User: The target is a DUF2442 domain-containing protein from Bacteroidota, possibly one domain of it: MNTLERTLSIINVSFKDNSTMILDLSNKRSVYIPLNEFPVIAALTSEERGDFEIIDDEYLSFLEIDEIYSLKELIG

The starting nanobody, numbered sequentially along the chain, is: QVQLQESGGGLVQAGGSLRLSCTVSGRTRSIKAVGWFRQAAGKGREFVAAMRWRSGSTYHTDSVKGRFTISKDSAKNTMYLQMNSLKPEDTAVYYCAHGFILSPTTLEILVRNWGQGTQVTVSS

Folding the sequences together gives this model.
Amino acid sequence: MNTLERTLSIINVSFKDNSTMILDLSNKRSVYIPLNEFPVIAALTSEERGDFEIIDDEYLSFLEIDEIYSLKELIG
Amino acid sequence: QVQLQESGGGLVQAGGSLRLSCTVSGRTRSIKAVGWFRQAAGKGREFVAAMRWRSGSTYHTDSVKGRFTISKDSAKNTMYLQMNSLKPEDTAVYYCAHGFILSPTTLEILVRNWGQGTQVTVSS
Repeated sequence: MNTLERTLSIINVSFKDNSTMILDLSNKRSVYIPLNEFPVIAALTSEERGDFEIIDDEYLSFLEIDEIYSLKELIG
Repeated sequence: QVQLQESGGGLVQAGGSLRLSCTVSGRTRSIKAVGWFRQAAGKGREFVAAMRWRSGSTYHTDSVKGRFTISKDSAKNTMYLQMNSLKPEDTAVYYCAHGFILSPTTLEILVRNWGQGTQVTVSS
């Protein structure tokens, strides 16, 4: 067992080709997430998707979406 | 940044009513949830009530259900706490806050910013 399960943090979020959300994580890896897995995020325009905030290194919030997304929910 | 300013606190006799107001200013488009917490002397802050800003869904701690109602006036960027049937144990500094409701069933709330607080004193 890994005696220290480090809590992963969201370092940055970016978007590619209006189809993919890219999460850069604190372990220096990136996760590529199809936007169709998150229809509310996919429904944003590209400008709206760029207006986000990373909260407590763990949550992703978009200006136009009332709910926030946890890292665990995003990488599932 | 979002700024919060409470008003409406004061001294009231048990059984009476008060209405607290919280005016929200600054970057108000970023508001997701708003709410009220309170802190009695020598105690920690405790959750009282919250509301999702856009949908209007409301949540209240059990001890205030039926007596306190959270509401808003979006045109004025103002949230309210109507407090009825006040009891001496409701005496506290009341804080408005904004942030995120992480779990509406367990009332887990991540607060981004607090107001300065307004004193409510309920005499017997």

Advisor: All structures and binding effects here are model predictions, not experimental findings.

User: What do Phe100Leu and Leu110Glu do in the binder's CDR3?

Advisor: Neither original residue has known contacts, since the starting design has no reliable placement on the target. By the model, this variant is less likely to bind. Its placement is also uncertain, so contacts cannot explain the drop, and the start remains the incumbent.

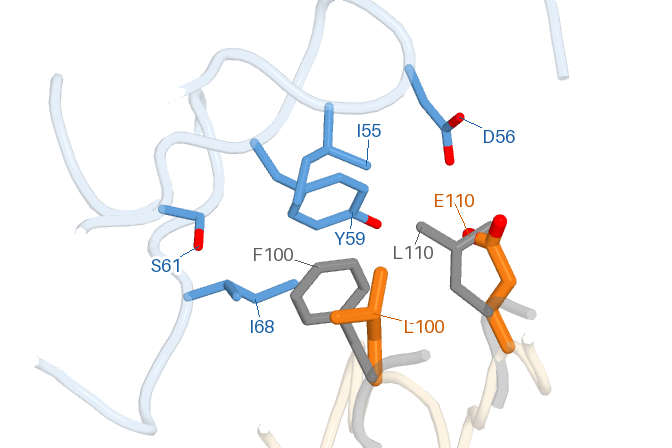
Phe100Leu and Leu110Glu with target Ile55, Tyr59 and Ile68; close-ups show old side chains gray, new ones orange and target residues blue. Each close-up shows one of several predicted models, with close polar atoms joined by dashes; the text counts only contacts that most of the models share.

User: What about Thr105Gly with Leu110Tyr?

Advisor: Both are in CDR3, again without known contacts. The model finds this variant more likely to bind, making it the incumbent. A defined pose emerges, with Tyr110 against target Ile55, Asp56 and Tyr59, while Gly105 makes no lasting contact. The ring may supply packing surface and glycine may free the loop, but their effects are not separated.

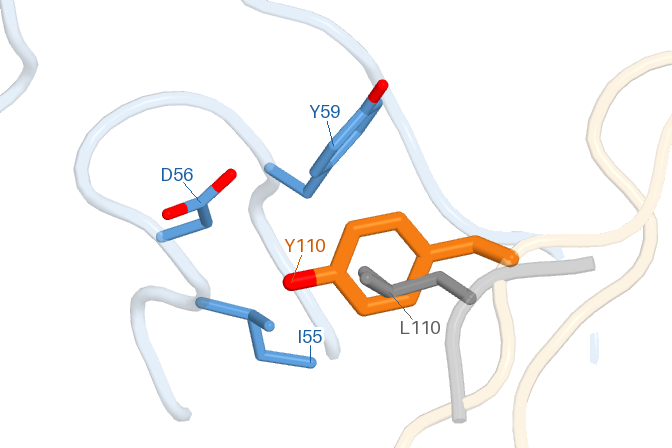
Leu110Tyr with target Ile55, Asp56 and Tyr59.

User: Next, Lys32Gln and Phe100Lys?

Advisor: Lys32, in CDR1, hydrogen-bonds to the target backbone at Phe62, Leu63 and Ile65 and lies against Asp66 and Ile68. Phe100 rests on target Ile55, Tyr59 and Ile68. Predicted binding becomes far less likely, and the pose dissolves. Glutamine may poorly replace an ammonium group among backbone carbonyls, and Lys100 would bring charge to a hydrophobic patch.

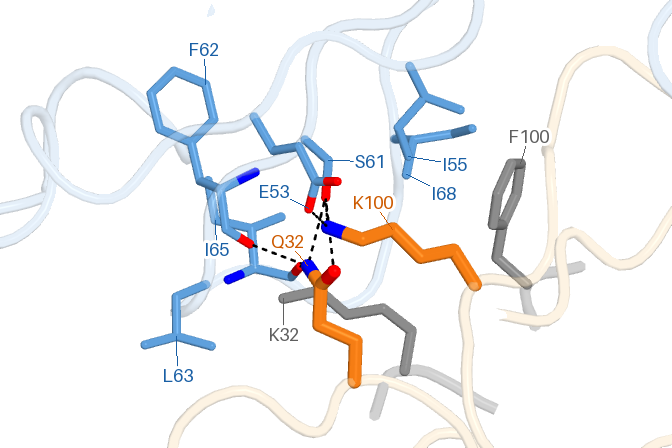
Lys32Gln and Phe100Lys with target Ile55, Phe62, Leu63, Ile65 and Ile68.

User: How do Ser57Thr, Phe100Tyr, Gly105Ser and Tyr110Leu fare together?

Advisor: Ser57, in CDR2, and Gly105 have no regular partners, while Phe100 and Tyr110 share target Ile55 and Tyr59. The variant is less likely to bind, by the model, and is dropped. With no dependable pose and so many changes, no single mutation can be blamed.

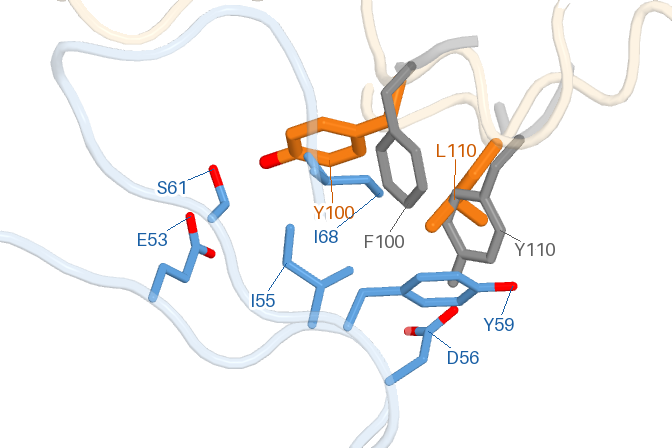
Phe100Tyr and Tyr110Leu with target Ile55, Asp56, Tyr59 and Ile68.

User: And Tyr110His with Arg112Ile?

Advisor: Tyr110 covers target Ile55, Asp56 and Tyr59. Arg112, also in CDR3, forms a salt bridge with target Glu53 and leans on Ile55. The model rates the pair less likely to bind and cannot place the variant reliably. Isoleucine cannot keep the salt bridge and histidine is smaller and more polar than tyrosine, so either could contribute.

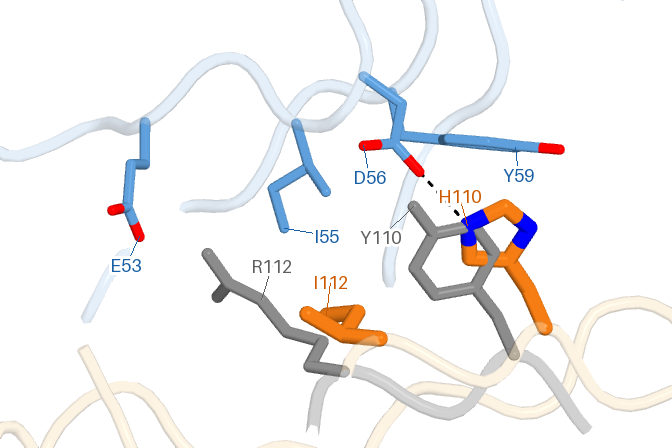
Tyr110His and Arg112Ile with target Glu53, Ile55, Asp56 and Tyr59.

User: What happens with Phe100Ala and Tyr110Leu?

Advisor: These replace the rings covering target Ile55, Asp56, Tyr59 and Ile68. The predicted likelihood of binding is about unchanged, so the incumbent stays. Ala100 retains only Ile68, and Leu110 only Tyr59. Elsewhere, binder Arg52 gains salt bridges to target Asp66 and Glu67, Lys32 trades packing with Ile68 for Leu63, and Arg54 leaves Asp66. The new bridges may offset the lost packing; evidently neither ring is indispensable here.

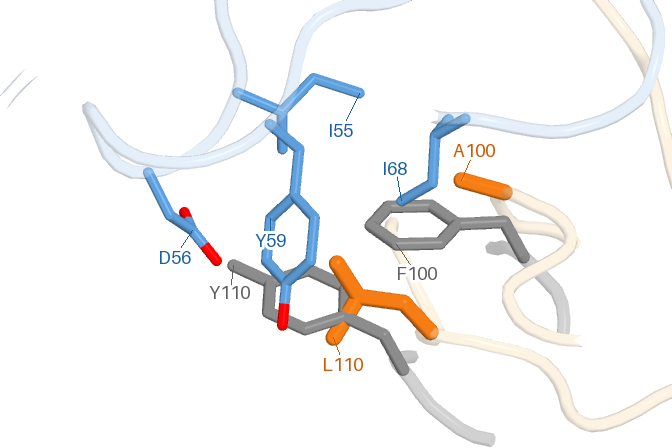
Phe100Ala and Tyr110Leu with target Ile55, Asp56, Tyr59 and Ile68.

User: What of Arg54Lys and Arg112Val?

Advisor: Arg54, in CDR2, engages target Glu64 through a salt bridge and a backbone hydrogen bond, and touches Asp66. Arg112 pairs with target Glu53. Binding is less likely in the model, and the pose becomes uncertain. Valine removes a charge, while lysine keeps one but lacks arginine's broad hydrogen-bonding head. Either may matter beside these acidic residues.

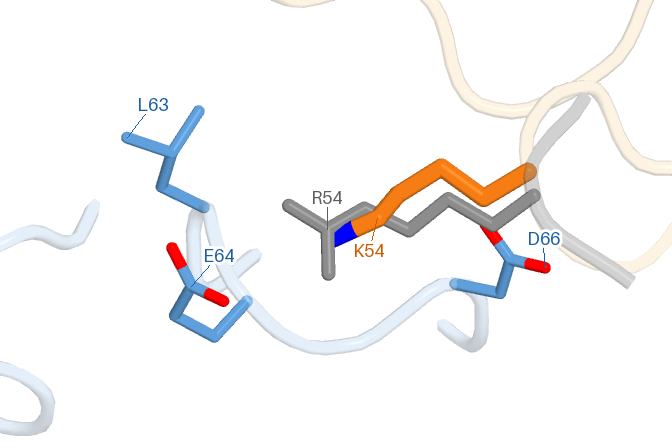
Arg54Lys with target Leu63, Glu64 and Asp66.

User: How about Arg29Trp, Gly99Ala, Phe100Tyr and Leu102Val?

Advisor: Arg29, in CDR1, lies against target Leu63. In CDR3, Gly99 has no lasting partner, Phe100 meets target Ile55, Tyr59 and Ile68, and Leu102 meets Tyr59. This variant is more likely to bind, by the model, and becomes the incumbent.

Trp29 keeps Leu63, Tyr100 keeps Ile55 and Ile68, Val102 reaches both Tyr59 and Ile68, and Ala99 stays out of contact. Binder Ile101 gains a backbone-to-backbone hydrogen bond with target Ile68, and Arg52 bridges to Asp66 and Glu67, though Lys32 loses Ile68 and Arg54 loses its packing with Asp66. Valine favors extended backbones and may help CDR3 pair with the target strand, but the credit belongs to the set.

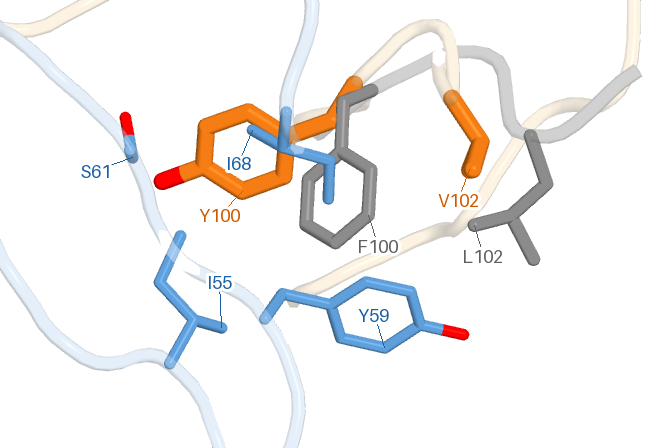
Phe100Tyr and Leu102Val with target Ile55, Tyr59, Ser61 and Ile68.

User: What follows from Lys32Pro, Arg52Tyr, Arg54Tyr and Tyr110Phe?

Advisor: Lys32 holds the backbone of the target's Phe62 to Ile65 loop, Arg52 pairs with Asp66 and Glu67, and Arg54 now bonds to Leu63's backbone and bridges to Glu64. Tyr110 hydrogen-bonds to target Asp56 and contacts Tyr59 and Ile68. The model judges the variant far less likely to bind, with no settled pose. Stripping the positive charges facing this acidic loop is a plausible cause, though proline may also distort CDR1.

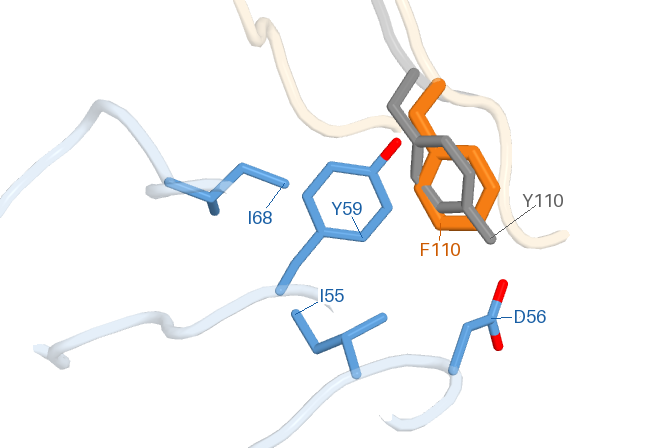
Tyr110Phe with target Ile55, Asp56, Tyr59 and Ile68.

User: And Lys32Asn with Gly105Asn?

Advisor: Lys32 bonds to the backbone of target Phe62, Leu63 and Ile65, whereas Gly105 only grazes Glu67. The modelled chance of binding falls sharply, and the placement is lost. Asparagine is neutral and probably too short to reach lysine's partners. That makes position 32 the likelier cause, although it is not isolated.

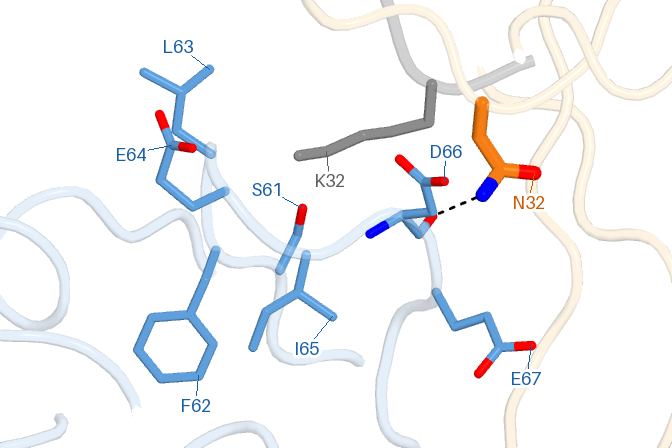
Lys32Asn with target Phe62, Leu63, Ile65 and Asp66.

User: What do Ser30Arg and Tyr110Arg do?

Advisor: Ser30, in CDR1, has no steady partner. Tyr110 bonds to target Asp56 and sits against Tyr59 and Ile68. By the model, the variant is far less likely to bind. Arg30 gains a salt bridge to target Asp51 and binder Ser103 meets Glu67, but Arg110 keeps only Tyr59. Trp29 also loses Leu63, Arg52 loses Asp66 and Arg112 loses Ile55. The new bridge apparently cannot repay those losses, so an acidic target does not welcome positive charge everywhere.

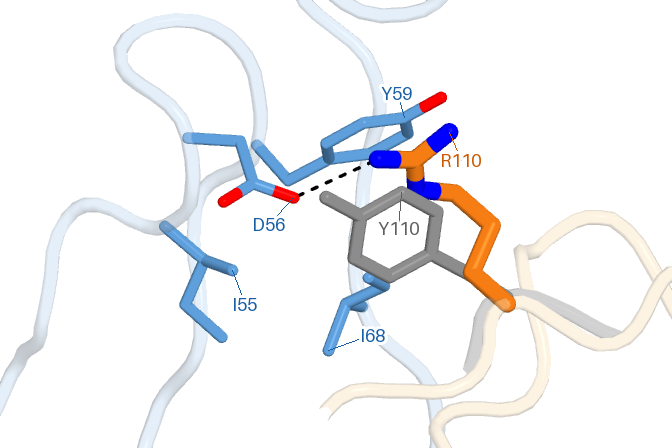
Tyr110Arg with target Ile55, Asp56, Tyr59 and Ile68.

User: What about Tyr100Phe with Gly105Arg?

Advisor: Tyr100 rests on target Ile55 and Ile68, and Gly105 brushes Glu67. The model finds binding about as likely as before, and the incumbent stands. The new residues keep those same contacts, although binder Trp29 slips off target Leu63. This suggests that the hydroxyl at 100 adds little and that position 105 has room for a large side chain.

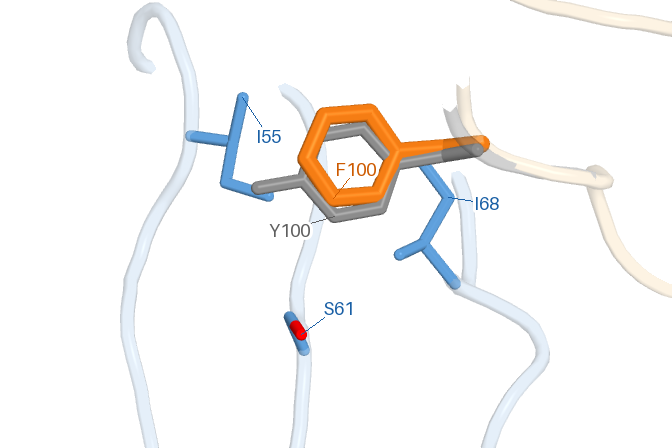
Tyr100Phe with target Ile55, Ser61 and Ile68.

User: Next, Thr106Gly and Ile109Phe?

Advisor: Neither CDR3 residue touches the target consistently. Binding becomes more likely, by the model, and this is the new incumbent. The replacements also stay out of contact, but binder Gly105 gains a backbone hydrogen bond to target Glu67, and Tyr110 picks up Ile55 as Arg112 releases it. The benefit may be indirect, through the loop's shape.

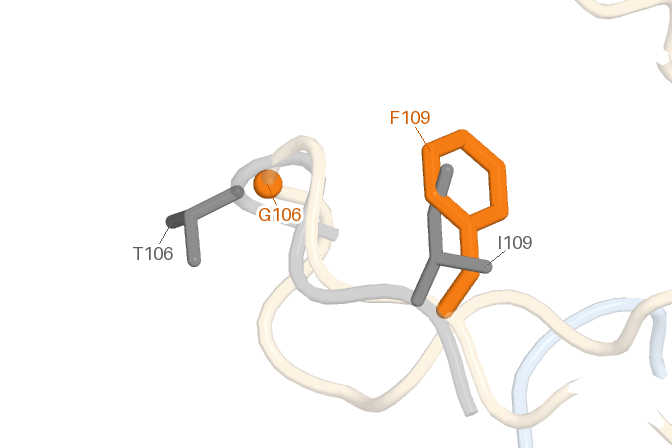
Thr106Gly and Ile109Phe, with no target residue close enough to be drawn.

User: How do Lys32Leu, Arg54Ser, Tyr100Arg and Arg112Thr fare?

Advisor: Lys32 and Arg54 bond to the backbone of the target loop around Leu63, with Arg54 now bridging to Asp66. Tyr100 covers target Ile55 and Ile68, and Arg112 pairs with Glu53. This combination is far less likely to bind in the model, which finds no convincing pose. It removes polar anchors and puts charge on the hydrophobic patch, so several causes are plausible.

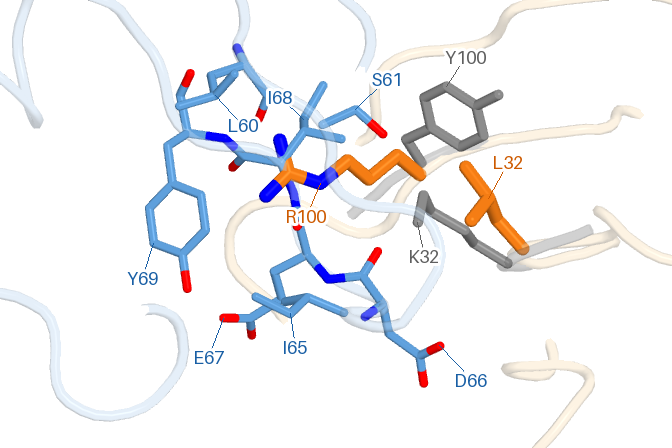
Tyr100Arg and Lys32Leu, laid onto the incumbent's pose, with target Ser61, Ile65, Asp66 and Ile68.

User: And Val102Trp with Pro104Glu?

Advisor: Val102 nestles against target Tyr59 and Ile68, while Pro104 skims Glu67 and Glu73. The prediction is that binding is much less likely, with no reliable placement. Tryptophan may be too bulky for a site that accepts valine or leucine. Glutamate could also be repelled by the nearby acids, and it removes proline's constraint on the loop.

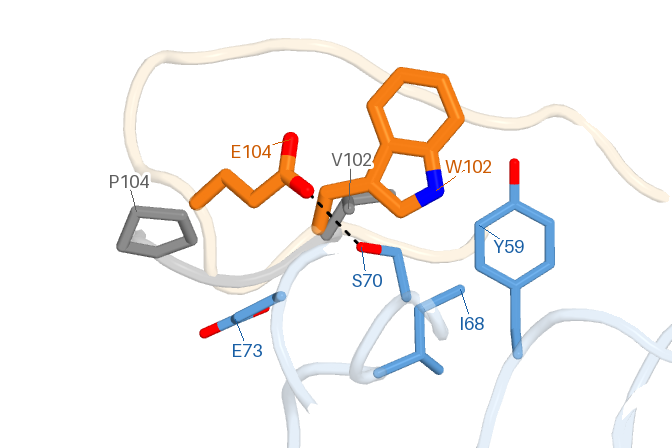
Val102Trp and Pro104Glu with target Tyr59, Ile68, Ser70 and Glu73.

User: What about Ser30Met and Ala33Thr?

Advisor: In CDR1, Ser30 now just grazes target Leu63, and Ala33 has no lasting contact. The model considers this variant more likely to bind, so it takes over as incumbent. Met30 still only brushes Leu63, Thr33 has no steady partner, and Gly105 loses its bond to target Glu67. The contacts do not explain the gain.

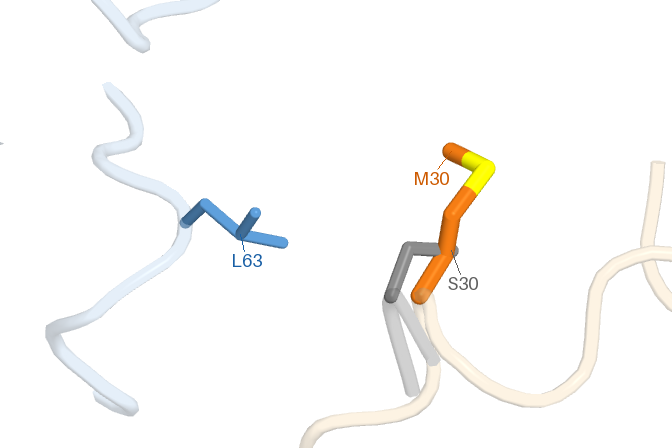
Ser30Met with target Leu63.

User: What happens with Arg54Lys, Tyr100Arg, Pro104Val and Tyr110Phe?

Advisor: Arg54 engages the target's Leu63 backbone and Asp66, Tyr100 lies on Ile55 and Ile68, and Pro104 skims Glu73. Tyr110 spans target Ile55, Asp56, Tyr59 and Ile68, hydrogen-bonding to Asp56. The variant is less likely to bind, by the model, and the incumbent stays.

Lys54 has no steady contact, and Phe110 keeps the packing but loses the hydrogen bond. Arg100 gives up Ile55 and bonds to target Ser61 and the backbone of Ile65 and Asp66, while Lys32 switches from those of Phe62 and Ile65 to Leu63's. Val104, Ser103 and Arg112 gain packing with target Glu73, Glu67 and Ile55, respectively. Arg100 may be displacing Lys32, and the new contacts seem not to make up for the lost ones.

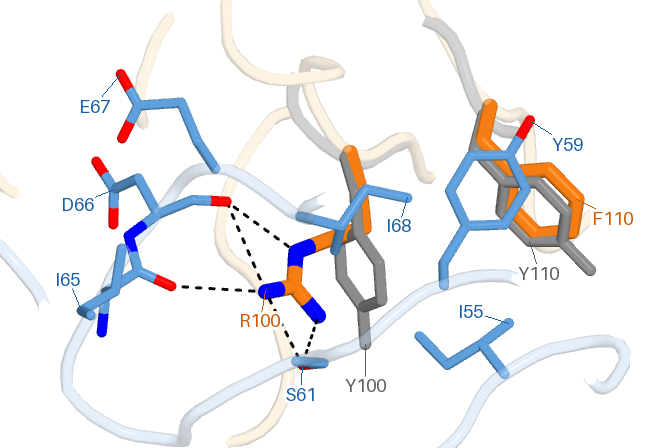
Tyr110Phe and Tyr100Arg with target Ile55, Tyr59, Ser61, Ile65, Asp66 and Ile68.

User: Which design is best overall, and what does this target want?

Advisor: The best is the incumbent that added Ser30Met and Ala33Thr. By the model, it is far more likely to bind than the start, and its interface is confidently predicted. Its sequence is: QVQLQESGGGLVQAGGSLRLSCTVSGRTWMIKTVGWFRQAAGKGREFVAAMRWRSGSTYHTDSVKGRFTISKDSAKNTMYLQMNSLKPEDTAVYYCAHAYIVSPGGLEFYVRNWGQGTQVTVSS

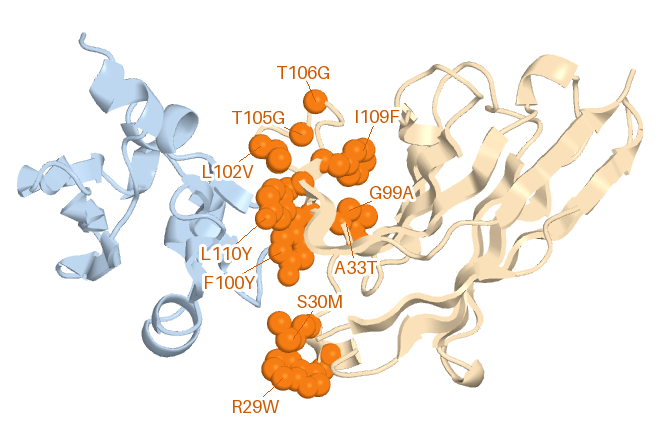
The final complex, with the target pale blue, the binder pale orange and side chains that differ from the start as orange spheres.

The predictions favor positive side chains at particular binder positions: Lys32 for the backbone of target Phe62 and Ile65, Arg52 for Asp66 and Glu67, Arg54 for Asp66 and the Leu63 backbone, and Arg112 for Glu53.

They also favor uncharged packing over target Ile55, Tyr59 and Ile68, with tyrosine or phenylalanine at binder position 100, a compact valine at 102, and tyrosine at 110, whose hydroxyl can reach Asp56. Binder Ile101 and Ser103 pair with the backbone of target Ile68, Ser103 also meets Tyr69 and bonds to Glu73, and Trp29 covers Leu63.

Since mutations always came in groups, individual preferences remain inferences. The predictions argue against replacing Lys32 or those arginines, even with lysine at 54, against charge at 100 or 110, and against combining bulk at 102 with an acid at 104.